The target was the phage gp6-like head-tail connector protein from an Alphaproteobacteria bacterium.

Target sequence: MKTQLISMAVQLPVLLSEARDFLKISHQDEGALIASYIRAATTACETFTARKLISQQWQLTLNNWRGDGPEGVIQIPLSPLLSIDKIEVWTTGAFQVIAPANYLLDNVSYLAKIVPQTGYQWPEPETDVAGISITVSAGFGDSQNDVPPDIRLGLLHWLAAAYDGGQMADNQAVLMAEKLWQPYRRLAL

Starting binder sequence: RRDRLSREELIEEFLKEPGDEEDFVEFMKELYEAAPKQKDPELKEKLMQLLLFLILAFLKQLLKNR

The two are predicted to dock like this:
């Protein structure tokens, strides 16, 4: 399974003003640099928790329907999974959209999964490589207010650690951020 | 003689084998391409330090998942 970002998050999970206030920066210079600290903290958090913060759209590419799970069930490695936007299969010389009525989103298990409806069989792709495309939306929501407050506070601690130029090893601000993020961590076994 | 890789060489060697976290590596590549183009030496240094810090965070997380 290959994943590709299609539509990035429309906002940062922390406002520039919030980052400036936390860092005690009184000037309005370096907005792009501060945004880079926020983006880095966001990336670190999304990696640590295995969750997407602000809603974003991803394309998943598969060669066949026989992943690691039960036959025909597709496990989605993106969380929180908001929606399955479309599923496409390469048949008759083009990608064909599978009607949403033919499958279900099961979002209650460890990983979100797509389950075919009873009696439905996935069409086999007419290519051996990249014949299946699944477009999904993942995140807590579109606004910084949709991101859990503990996660947002951890982002502030992490970006402050990066701003101060300290080392990663035994960094107390990084450890604080990870402590705040820990309850949201998905186990990716 | 050069006994150690430069910071840039360490970053480039890390990015050579990015693994499955394409989004994480893509932002790192963005920083690596943008930082040398900065006219302000202080800004350039801050961006390179951020990139290294982010790489180390990724490696730390990779070891914890073992």
């Amino acid at each position: 399974m290959k994943t590709q970002l299609i539509s990035m998050a429309v906002q940062l999970p922390v406002l520039l003003s919030e980052a400036r206030d936390f860092l005690k920066i009184s000037h309005q210079d370096e907005g792009a640099l501060i945004a880079s600290y926020i983006r880095a903290a966001t990336t670190a958090c999304e990696t640590f928790t295995a969750r997407k913060l602000i809603s974003q759209q991803w394309q998943l590419t598969l060669n066949n329907w026989r992943g690691d799970g039960p036959e025909g069930v597709i496990q989605i490695p993106l969380s929180p999974l908001l929606s399955i936007d479309k599923i496409e299969v390469w048949t008759t010389g083009a990608f064909q959209v599978i009607a949403p009525a033919n499958y279900l989103l099961d979002n209650v298990s460890y990983l979100a999964k797509i389950v075919p409806q009873t009696g439905y069989q996935w069409p086999e792709p007419e290519t051996d490589v990249a014949g299946i495309s699944i477009t999904v939306s993942a995140g807590f929501g579109d606004s910084q207010n949709d991101v859990p407050p503990d996660i947002r506070l951890g982002l502030l601690h992490w970006l402050a650690a990066a701003y101060d130029g300290g080392q990663m090893a035994d960094n107390q601000a990084v450890l604080m951020a990870e402590k705040l993020w820990q309850p949201y961590r998905r186990l990716a076994l | 003689r050069r006994d150690r890789l430069s910071r840039e060489e360490l970053i480039e060697e890390f990015l050579k084998e990015p693994g499955d976290e394409e989004d994480f590596v893509e932002f790192m590549k963005e920083l690596y391409e943008a930082a040398p183009k900065q006219k302000d030496p202080e800004l350039k240094e801050k961006l390179m330090q951020l990139l290294l810090f982010l790489i180390l965070a990724f490696l730390k997380q990779l070891l914890k998942n073992r």

Every structure and binding outcome here was computed, not measured.

## Variant 1

We began with A57F, K60R and Q61M in the binder's third helix. A57 had touched target M168, K60 had touched M168 and paired with target E178, and Q61 had rested against target T47 and F48.

The model reported improved binding, and this variant became the parent sequence. F57 reached target A44, F48, W158, M168, V174, E178 and W181. R60 kept its salt bridge, adding contact with V174 and a hydrogen bond to the M168 backbone, while M61 kept the same partners. The ring probably filled a largely hydrophobic pocket that alanine left empty, though no mutation was tested alone.

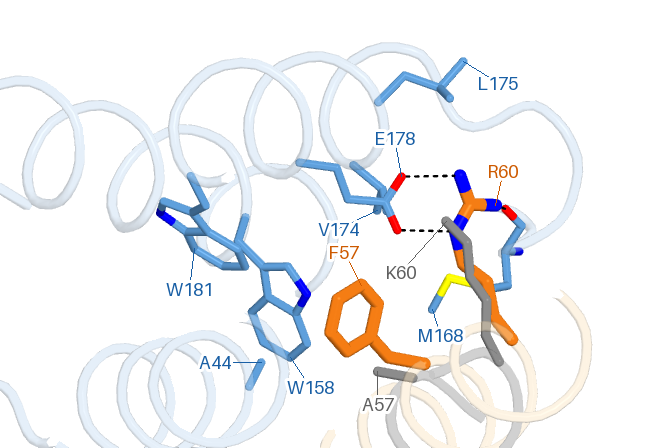
A57F and K60R near target W158, M168 and E178, with old side chains gray, new ones orange and target residues blue. Here and below, any dashes link polar atoms that lie close in one sampled model; the text counts only contacts that most of the models share.

## Variant 2

Next came D23Y, L50F and F57W. Binder D23 had touched target W58, L50 had lain against target S36, Y37 and A40, and F57 had occupied the pocket.

With these mutations, predicted affinity fell. Y23 added target L5 and F50 added A162. W57 hydrogen-bonded to E178 but lost V174 and W181, and binder E30 lost its salt bridge to target R39. The bulkier rings may have shifted the binder's seating.

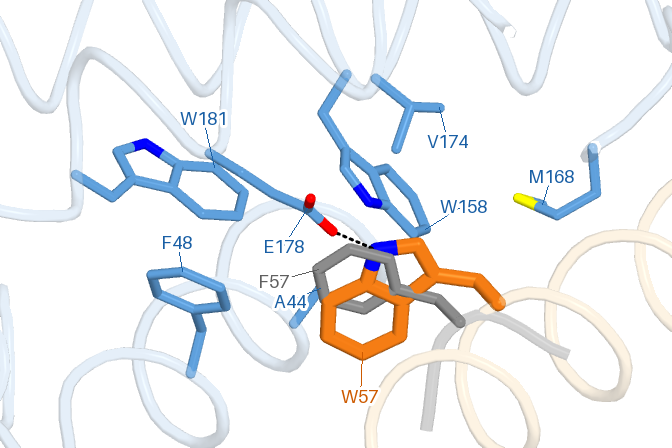
F57W among target F48, W158, E178 and W181.

## Variant 3

L50A, R60K and M61K altered the binder's contacts with target S36, Y37 and A40, with M168, V174 and E178, and with T47 and F48, respectively.

They left the modelled hold far looser than the parent's, with no reliable placement of the binder. Lysine at 60 had worked in the starting design, so suspicion fell more on shrinking L50 or putting a charge beside target F48.

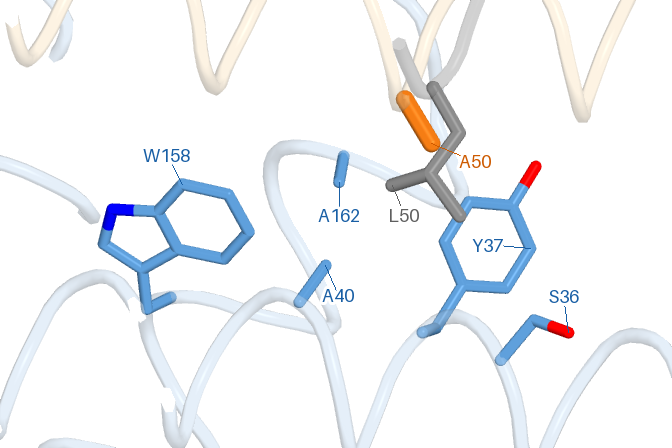
L50A beside target S36, Y37 and A40.

## Variant 4

Then we considered K46N, L54D and R66T. Binder K46 had paired with target E30 and touched L33, L54 had nestled against target A40, A44 and W158, and R66 had lacked a steady partner.

Predicted binding worsened sharply, and the model could not settle on a complex. Asparagine could not form the salt bridge, and burying aspartate in a nonpolar patch was probably costly.

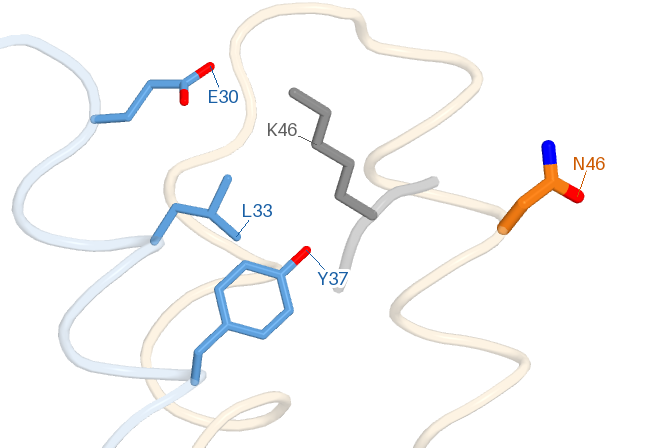
K46N near target E30, L33 and Y37, overlaid on the parent's pose.

## Variant 5

This variant combined E30D, L43F, L47F and F58S. The binder's E30 had paired with target R39, L43 and L47 had touched target L33, and F58 had touched target T47.

Given these mutations, the model expected diminished binding. F43 touched target E30 instead, and F47 touched L33 and S36, but D30 and S58 had no steady contacts. Both were plausibly too short to reach their former partners.

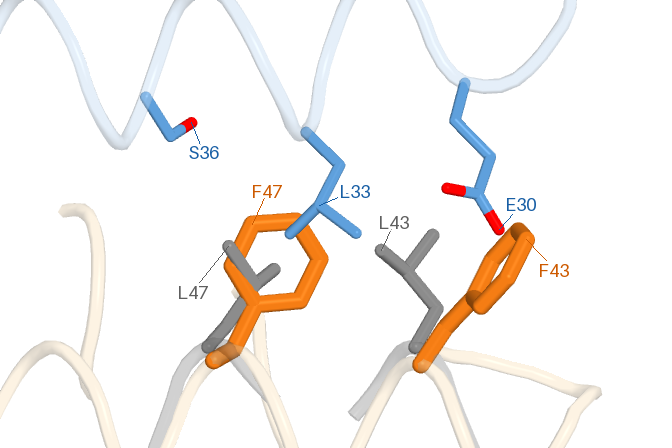
L47F and L43F near target E30, L33 and S36.

## Variant 6

K46Y, L50F and F57Y changed the binder's lysine paired with target E30, its leucine on target Y37, and its pocket ring beside target W158.

The model's verdict was severely impaired binding, without a dependable pose. L50F had retained a pose in variant 2, so the lost charge at 46 or a buried hydroxyl at 57 seemed likelier causes.

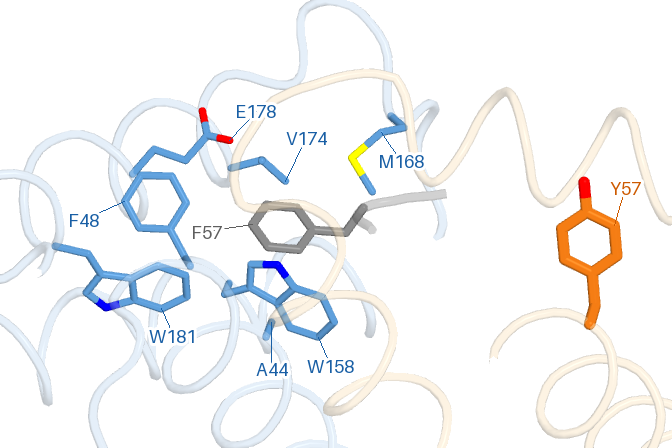
F57Y near target W158, V174 and W181, overlaid on the parent's pose.

## Variant 7

We turned to F27N, L47H, L54H and R66W. Binder F27 had covered target R39 and A40, L47 had touched target L33, L54 had met target A40, A44 and W158, and R66 had been unengaged.

With these in place, computed affinity dropped. N27 touched T43 instead, H47 kept L33, and H54 traded A44 for T43. W66 reached target F48 and R185, while binder F57 lost F48. Polar replacements probably suited the hydrophobic surface around A40 less well.

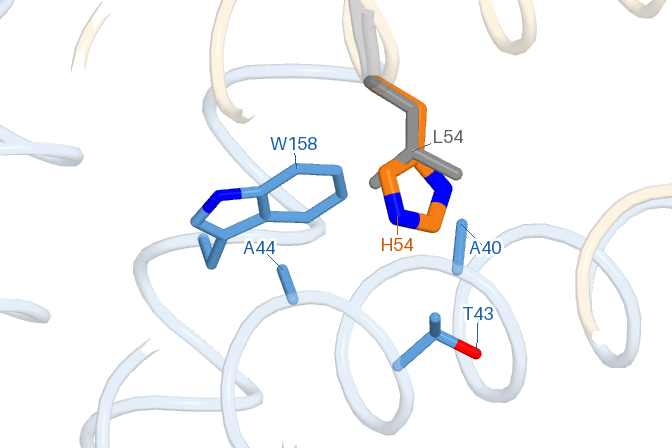
L54H among target A40, T43, A44 and W158.

## Variant 8

Here the mutations were L50Y, F53L, F58L and R66N. Binder F53 had fitted against target W158, A161, A162, M168 and V174. L50 had bordered target Y37, F58 had touched target T47, and R66 had lacked stable contacts.

The predicted grip became much weaker, and the binder's position was uncertain. Leucine may have underfilled the space at 53 while tyrosine crowded position 50.

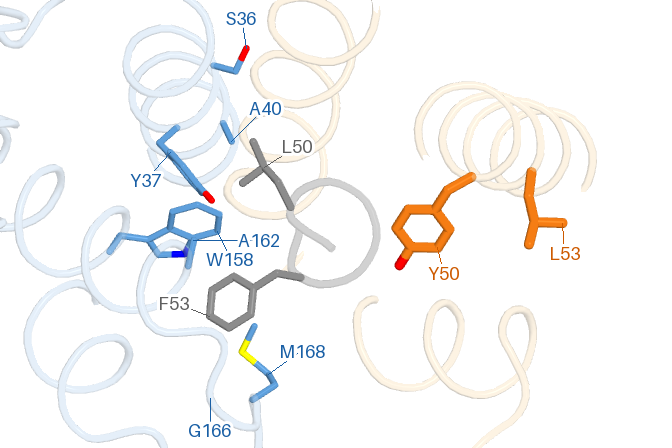
F53L and L50Y near target Y37, W158 and M168, overlaid on the parent's pose.

## Variant 9

E21K changed a binder loop residue without steady contacts, while K46W and R60Y replaced the partners of target E30 and E178.

This set greatly worsened modelled binding, and no trustworthy complex emerged. Aromatic rings could not form either salt bridge, a plausible reason for the loss.

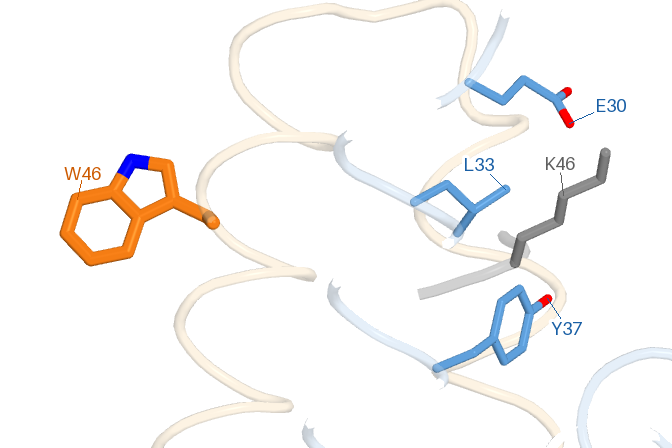
K46W near target E30, L33 and Y37, overlaid on the parent's pose.

## Variant 10

E21Q, at that same loop position, accompanied L47M, L50V and L54I. These binder leucines had touched target L33, the S36, Y37 and A40 patch, and the A40, A44 and W158 patch, respectively.

The model expected weaker binding. Q21 remained unengaged, M47 only grazed L33, V50 kept just Y37, and I54 exchanged A44 for T43. Binder Q49 gained hydrogen bonds to the backbone of target A162 and Y163, apparently without offsetting the poorer packing. Shape seemed to matter as well as hydrophobicity.

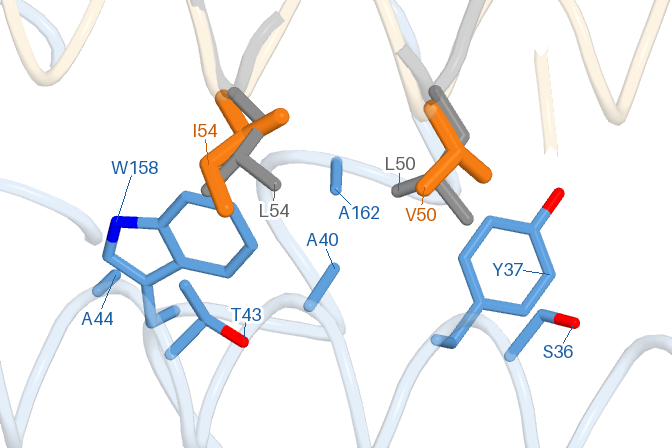
L54I and L50V near target Y37, A40 and W158.

## Variant 11

L47F, L50Q and F53M changed binder residues lying against target L33, Y37 and W158, respectively, and R66K changed the unengaged terminus.

The prediction was heavily impaired binding, with no convincing docking. L47F had retained a pose in variant 5, pointing tentatively to glutamine's polarity at 50 or the missing ring at 53.

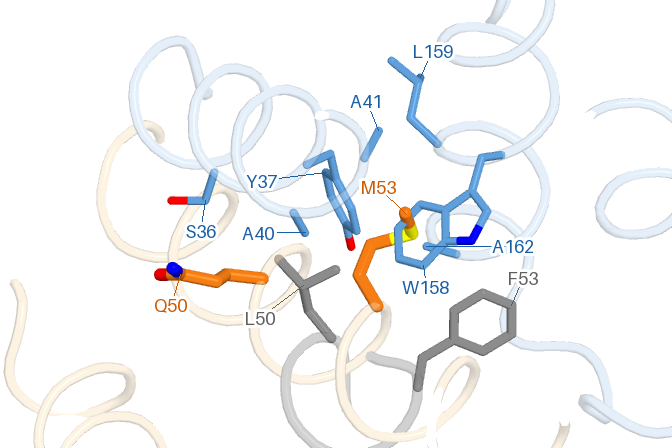
F53M and L50Q near target Y37, A40 and W158, overlaid on the parent's pose.

## Variant 12

K46I replaced the binder's partner for target E30, while F53L and F57Y altered its rings against target W158 and M168.

With these mutations, predicted affinity plunged, and the pose was unresolved. Losing a salt bridge while disturbing both rings could explain this, but their effects were inseparable.

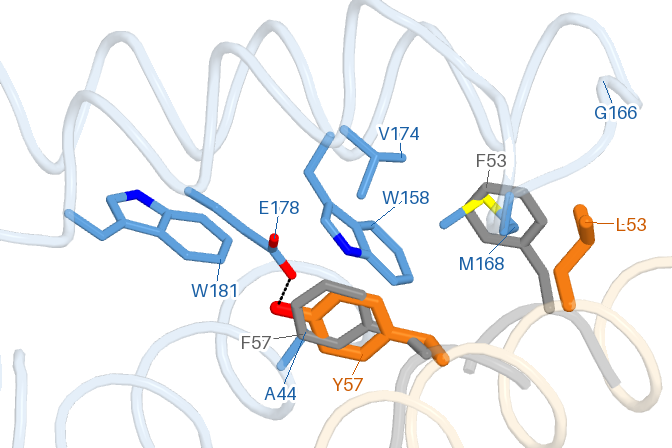
F57Y and F53L near target W158, M168 and V174.

## Variant 13

F27E, K46V and L50V altered binder residues that had contacted target R39 and A40, E30 and L33, and S36, Y37 and A40, respectively.

They left the computed hold far looser, with no well-defined complex. Glutamate might have paired with R39, but could not supply the ring's packing. L50V had retained a pose in variant 10, making the other mutations stronger suspects.

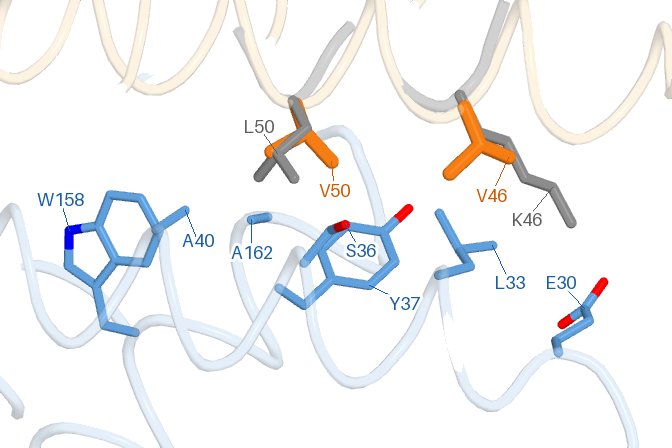
K46V and L50V near target E30, L33 and Y37, overlaid on the parent's pose.

## Variant 14

We then considered L50F, R60E and R66Q. Binder L50 had lain beside target Y37, R60 had paired with target E178, and R66 had lacked a steady partner.

Modelled binding deteriorated greatly, leaving the placement in doubt. Reversing the charge at 60 likely turned attraction to E178 into repulsion, although it was not tested separately.

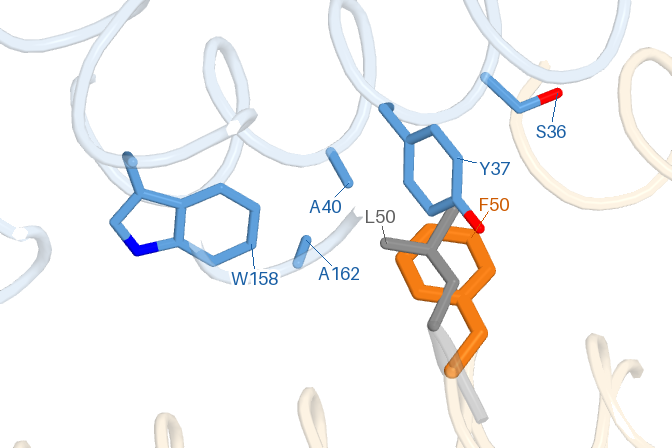
L50F beside target S36, Y37 and A40.

## Variant 15

This variant carried P36V, L43V, L56E and R66Q. Binder L43 had touched target L33 and L56 had touched target M168, while P36 and R66 had no steady contacts.

Given these mutations, the model expected improved binding, and they were kept. E56 still touched M168, and binder F27 gained target T43, but V36, V43 and Q66 made no steady contacts. The contacts did not clearly explain the gain. Removing a proline may have steadied the binder's second helix.

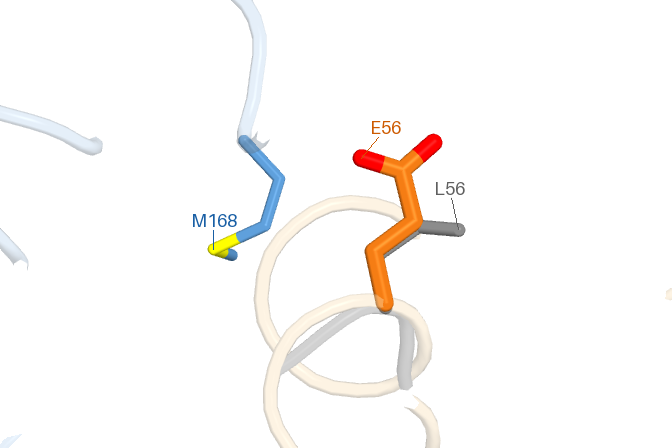
L56E beside target M168.

## The resulting design

Variant 15 was the best design overall, with a confidently modelled interface. It carried A57F, K60R and Q61M together with P36V, L43V, L56E and R66Q.

Final sequence: RRDRLSREELIEEFLKEPGDEEDFVEFMKELYEAAVKQKDPEVKEKLMQLLLFLIEFFLRMLLKNQ

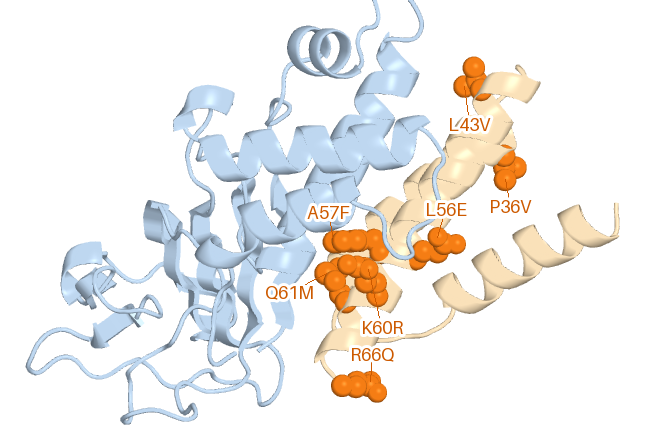
The final complex, with the target pale blue, the binder pale orange and side chains differing from the start as orange spheres.

Because mutations always came in groups, the preferences at individual positions remained inferences. The predictions favored a hydrophobic face on the binder's third helix: phenylalanines at 53 and 57 against target W158, M168 and V174, and leucines at 50 and 54 around target A40. Binder F27 near target R39, L47 on target L33, and F58 and M61 on target T47 extended that surface.

Around it, the predictions favored long, complementary charges: binder K46 for target E30, R60 and K64 for target E178, and binder E30 for target R39. Binder positions 36, 43, 56 and 66 accepted change. The things to avoid were polar or charged groups in the hydrophobic center, resizing its leucines and phenylalanines, and removing or reversing the flanking charges.